The target is FliW, a flagellar assembly factor from Paenibacillus. Its site combines strands bearing aromatic, aliphatic and polar side chains with neighbouring loops and a little helix, and the binder is a nanobody.

Target sequence: MLSQFNGIQVSFQGSILGFDELDTFVMEAVEETPFAYLNSIENPELSFLVTPPFQWYKNYELQLSDLLKKRLNTERPEEILVLSIVTIRDPQQASTINLMAPLIINVSRRVGLQHVFHEQTAYKTNSPLFADDQGEGGEK

Starting nanobody: EVQLVESGGGLVQAGESLRLSCAASGSGLNIASMGWYRQPPGKQREGVAAISFFGSISYAESVKGRFAISKANAKNTVYLQMNSLRPEDTAVYYCKVHANNRWYWGQGTQVTVSS

All structures and binding effects described here are predicted by computation, not measured at the bench. Residues are numbered sequentially along each chain, not by an antibody scheme.

At the start, the binder's CDR1 touches target I88, CDR2 lies against a hydrophobic patch around target F35 and F130, and CDR3 makes backbone hydrogen bonds with target E45 and S47. Each design makes substitutions in the incumbent, the best binder so far.

What does S33E do in CDR1, where serine only grazes target Y37? It is predicted to be advantageous and is carried forward. The glutamate rests against Y37 and hydrogen-bonds to it, which apparently outweighs sitting near the like charge of target E28.

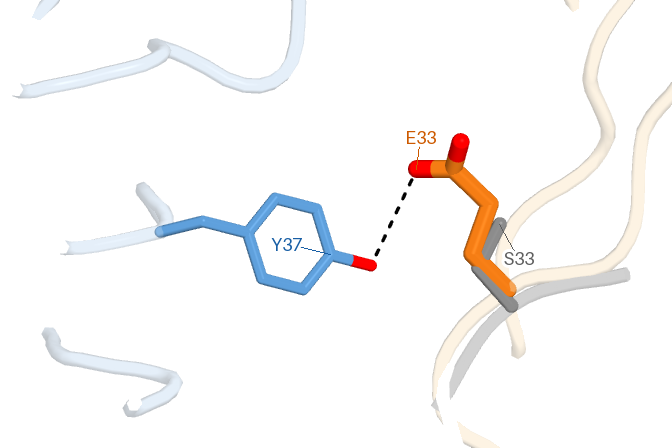
S33E beside target Y37, with the old side chain gray, the new one orange and the target blue. Dashes in these pictures mark polar contacts in a single prediction; the text goes by what most predictions agree on, which may be fewer bonds.

How does I31M fare, replacing a CDR1 isoleucine in marginal contact with target I88? The design ranks worse and is set aside. Methionine engages I88 no more closely, and binder A32 loses contact with target Y37, so the cost may lie in a shift of the loop.

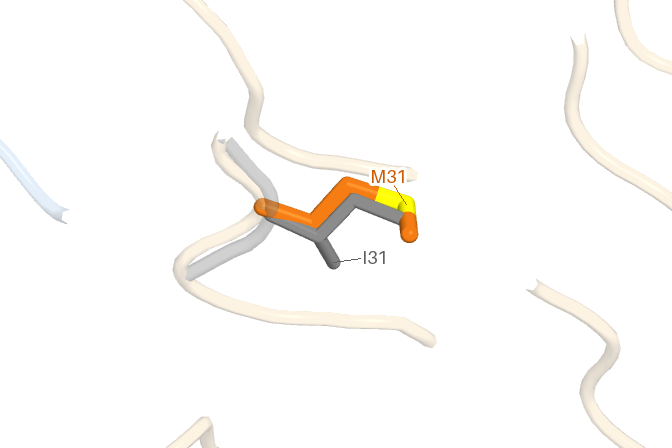
I31M, with no target residue near enough to be drawn.

What follows from W103Y in CDR3, where tryptophan lies against target Y37 and S47 and hydrogen-bonds to N39, S47 and the E45 backbone? Computed binding goes down sharply, and W103 stays. Tyrosine keeps those hydrogen bonds but leans on target N39, E45 and S47, leaving Y37. The larger indole probably matters for its reach to that ring.

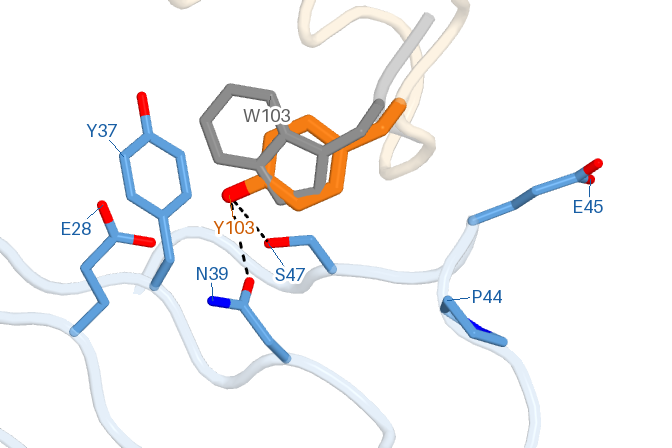
W103Y among target Y37, N39, E45 and S47.

What if E33Y is paired with F53T? The glutamate bonds to target Y37, while the CDR2 phenylalanine touches target F35, I88, Q92 and F130. The pair ranks far worse and is dropped. The new tyrosine only brushes Y37, and threonine retains just I88. Either the lost hydrogen bond or the lost packing could be responsible.

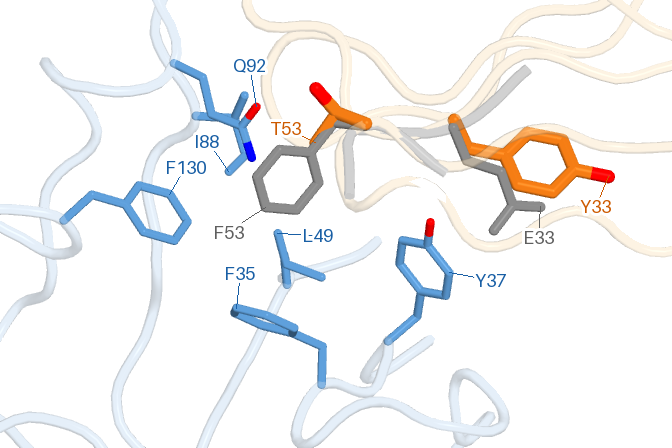
E33Y and F53T with target F35, Y37, I88, Q92 and F130.

How does CDR2 respond to S52F, at a serine that hardly reaches target V30? This substitution is expected to enhance affinity, and it joins the incumbent. The ring settles against target V30, T33, F35 and L49, plausibly burying a largely nonpolar surface that serine leaves uncovered.

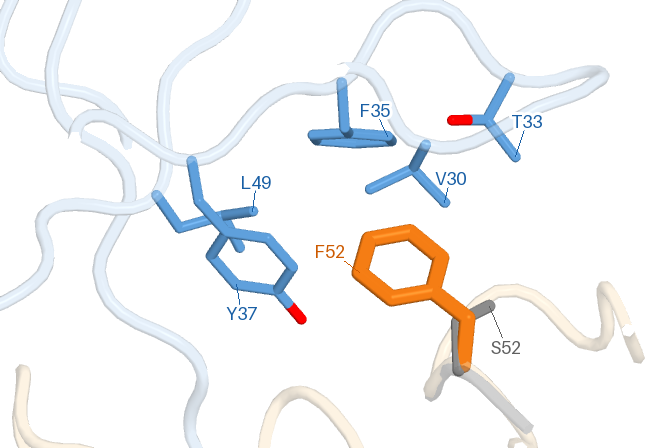
S52F with target V30, T33, F35 and L49.

What comes of F52A with N101T, changing that ring and a CDR3 asparagine whose backbone bonds to target S47? The combination is predicted to be damaging, so the incumbent stands. Alanine has no lasting target contact, and binder F54 leaves target W56 and F130, while threonine preserves the backbone bond. Lost CDR2 packing seems the likelier cause, though neither substitution is tested alone.

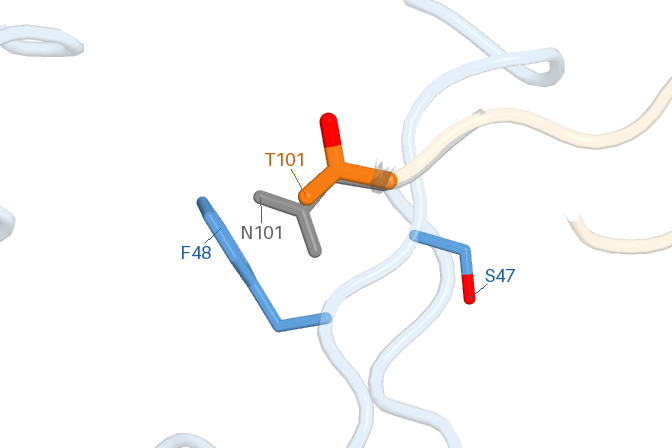
N101T beside target S47 and F48.

What is the effect of E33L alone, at the glutamate that touches and hydrogen-bonds to target Y37? Computed binding falls steeply, and E33 is retained. Leucine still lies against the ring, but its side chain cannot accept a hydrogen bond. This suggests that the polar interaction is what makes glutamate valuable here.

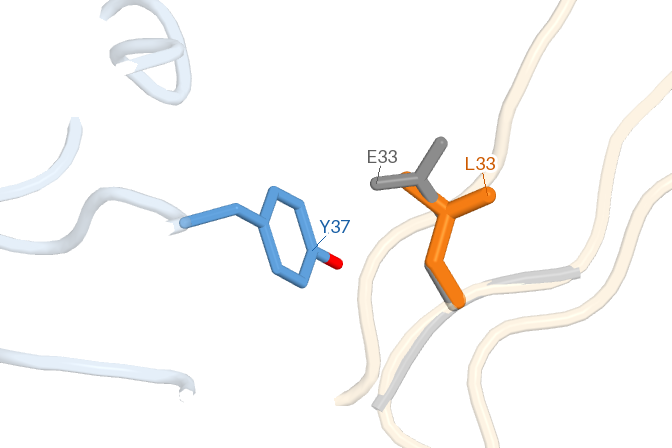
E33L next to target Y37.

How do F53G and S56H work together in CDR2? The phenylalanine contacts target F35, I88, Q92 and F130, and the serine skims the target loop from E31 to T33. The design ranks better and becomes the incumbent. The glycine backbone hydrogen-bonds to Q92, while histidine bonds to the E31 backbone and rests on T33. Nearby, binder F54 gains target T33 and L49, binder F52 gives up T33 and F35, and binder N30 moves from target I88 to T87. Glycine's flexibility may let the loop reseat while histidine anchors it, but the credit cannot be divided.

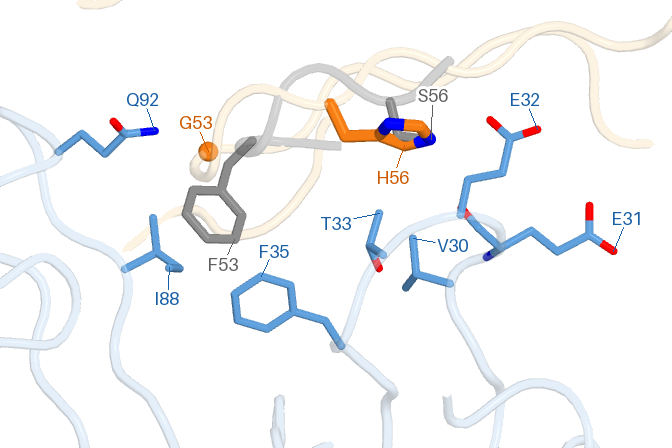
F53G and S56H with target E31, T33, F35, I88 and Q92.

What about F52I with F54L? Binder F52 now touches target V30, while F54 meets target T33, F35, L49, I88 and F130 and bonds through its backbone to Q92. The pair is predicted to be tolerated, ranking about level, and the incumbent stays. Isoleucine keeps V30. Leucine trades T33 and L49 for packing against target W56, Q92 and L129, so neither position appears to require an aromatic ring.

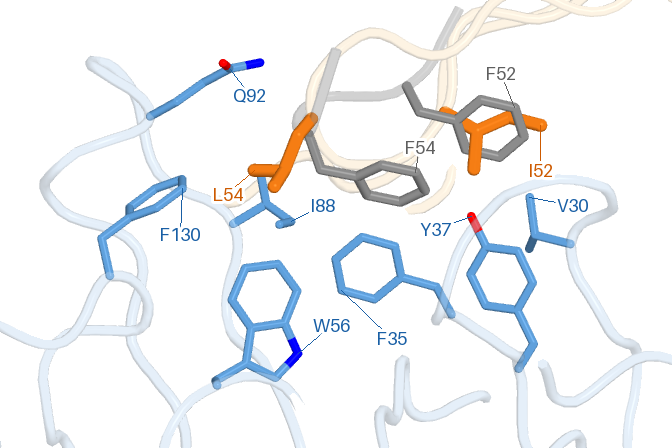
F52I and F54L with target V30, F35, W56, I88 and F130.

Does N30Q, lengthening a CDR1 side chain that rests on target T87, make a difference? It is expected to reduce affinity and is not kept. Glutamine touches target I88 instead, and binder F54 loses target T33, L49 and its backbone bond to Q92. The extra length may disturb the seating of neighbouring CDR2.

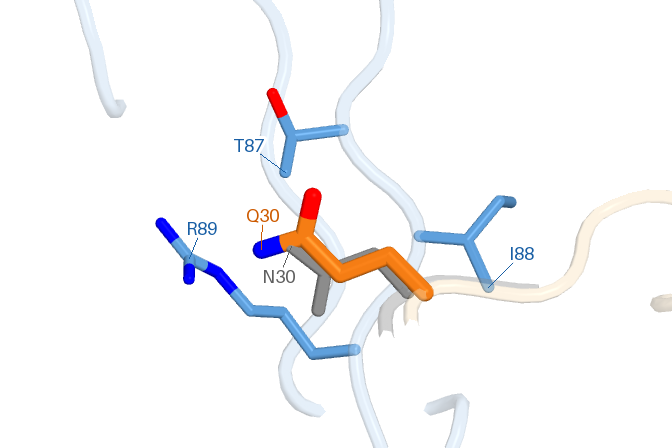
N30Q near target T87, I88 and R89.

Where do F54V and H56N lead, replacing the ring in the hydrophobic patch and the histidine that contacts target E31 and T33? The design ranks worse than the incumbent. Valine touches only target Q92, and asparagine keeps T33 without the bond to E31. Both smaller side chains may fall short of their former partners, although their separate costs are unknown.

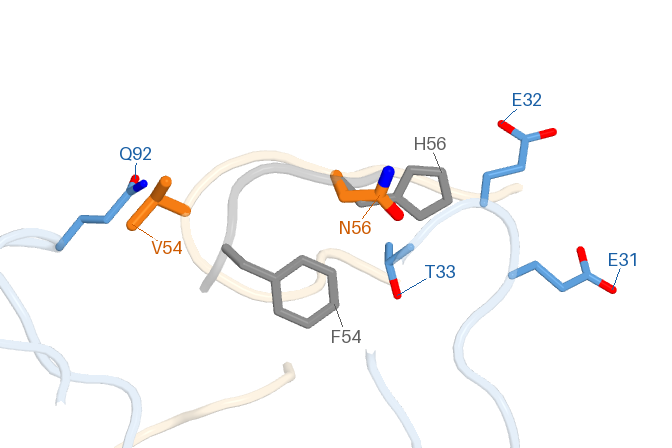
F54V and H56N with target E31, E32, T33 and Q92, the old binder laid onto the new pose.

What happens with E33W and N101Q, where the glutamate bonds to target Y37 and the asparagine touches target F48 and pairs with the S47 backbone? Together they are predicted to be severely damaging and are discarded. Glutamine keeps its predecessor's contacts and adds hydrogen bonds to the backbone of target L49 and V86, but tryptophan meets Y37 without bonding to it. Given E33L, position 33 is the likelier culprit.

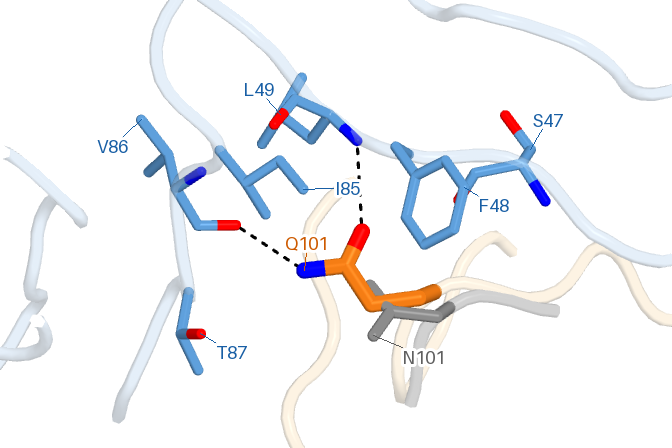
N101Q with target S47, F48, L49 and V86.

How much changes with R102T, at a CDR3 arginine now only loosely touching target N43, E45 and S47? Computed binding holds about steady, and the incumbent remains. Threonine and binder W103 both gain packing against E45. The arginine's salt bridge to E45 in the starting design is already absent, which may explain why its charge is dispensable.

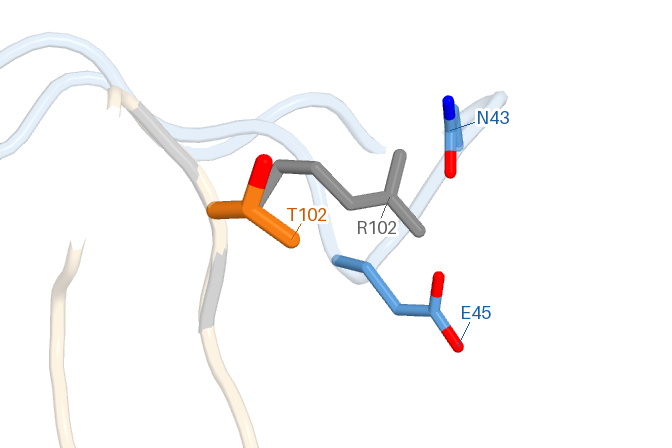
R102T beside target N43 and E45.

What does F54W bring to the position that contacts target T33, F35, L49, I88 and F130? The ranking is essentially unchanged, so phenylalanine stays. Tryptophan covers the same residues except T33, and the backbone bonds from binder positions 53 and 54 to target Q92 disappear. The patch seems to accommodate a larger hydrophobic group without rewarding it.

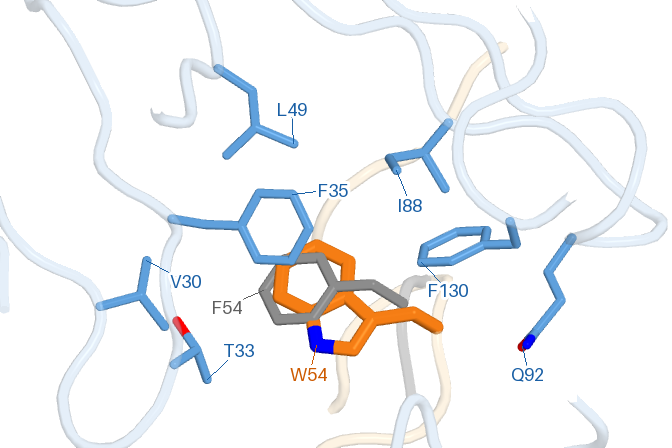
F54W among target F35, L49, I88, Q92 and F130.

How does H98R play out in CDR3, where histidine sits against target Y37 and S47 and bonds to the S47 backbone? It is expected to reduce affinity greatly and is rejected. Arginine keeps these contacts and adds a hydrogen bond to S47, so its own contacts do not explain the result. The cost may be indirect, since binder G53 and F54 lose their bonds to target Q92 and binder N101 leaves target F48.

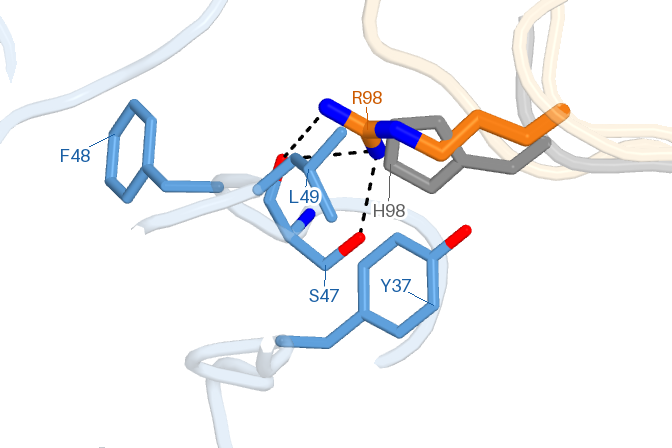
H98R with target Y37, S47, F48 and L49.

What results from F52Y, adding a hydroxyl to the ring beside target V30? The substitution is predicted to be tolerated, without displacing the incumbent. Tyrosine makes the same contact, and its hydroxyl apparently finds no partner on the target.

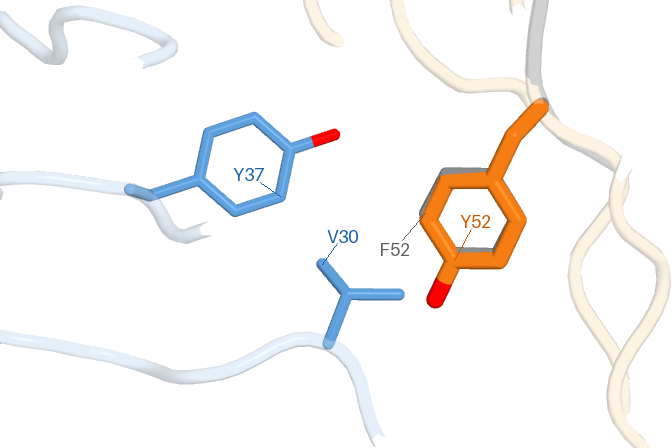
F52Y near target V30 and Y37.

How does the site take F54D, in place of the ring lying among target T33, F35, L49, I88 and F130? Computed binding goes down, and F54 is kept. Aspartate holds on to F130 alone, and the CDR2 backbone bonds to target Q92 are lost. A short, charged side chain is probably a poor match here, since it covers little nonpolar surface and is costly to remove from water.

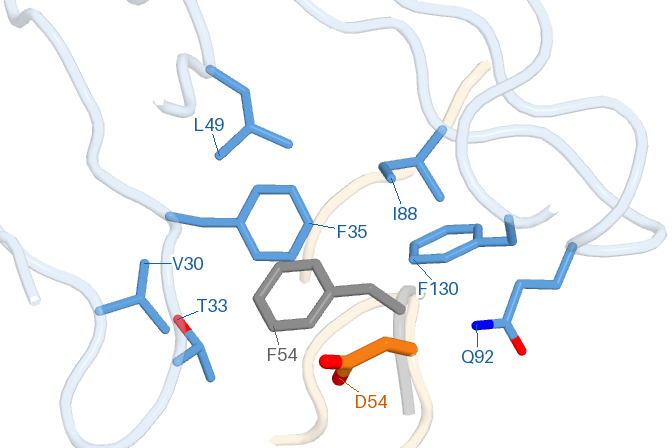
F54D with target F35, L49, I88, Q92 and F130.

What does R in place of the ring touching target V30, the substitution F52R, do? The design ranks about the same, leaving the incumbent in place. Arginine also lies against V30, presumably through the hydrocarbon part of its side chain, and binder H56 gains contact there too. With CDR2 in this arrangement, position 52 seems to accept quite varied chemistry.

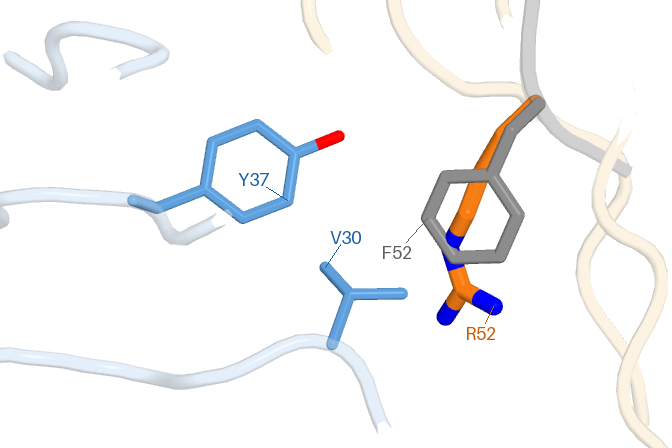
F52R near target V30 and Y37.

The best design overall carries S33E, S52F, F53G and S56H. It ranks far better than the start, and its interface is predicted with confidence.

Final nanobody: EVQLVESGGGLVQAGESLRLSCAASGSGLNIAEMGWYRQPPGKQREGVAAIFGFGHISYAESVKGRFAISKANAKNTVYLQMNSLRPEDTAVYYCKVHANNRWYWGQGTQVTVSS

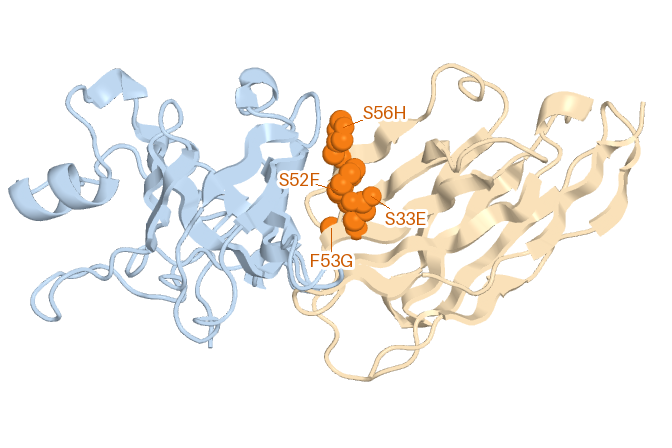
The whole final complex, with the target pale blue, the binder pale orange and side chains that differ from the start as orange spheres.

The predictions favor a binder that surrounds target Y37 with glutamate at position 33, histidine at 98 and tryptophan at 103, while the CDR3 backbone pairs with target E45 and S47. In CDR2 they favor a sizeable hydrophobic residue at 54, such as phenylalanine or tryptophan, facing target F35, I88 and F130. They also favor glycine at 53 together with histidine at 56, bonding to target Q92 and E31 respectively. Binder position 52 appears mainly to need enough size to reach target V30, and 102 takes threonine as readily as arginine.

The same predictions argue against giving up the hydrogen bond from binder position 33, putting aspartate at 54, or using arginine at 98 or tyrosine at 103. They also prefer the binder's original N30 and I31 to glutamine and methionine. An added hydrogen bond is not enough to recommend a design, so each substitution is best judged by what happens across the whole modelled interface.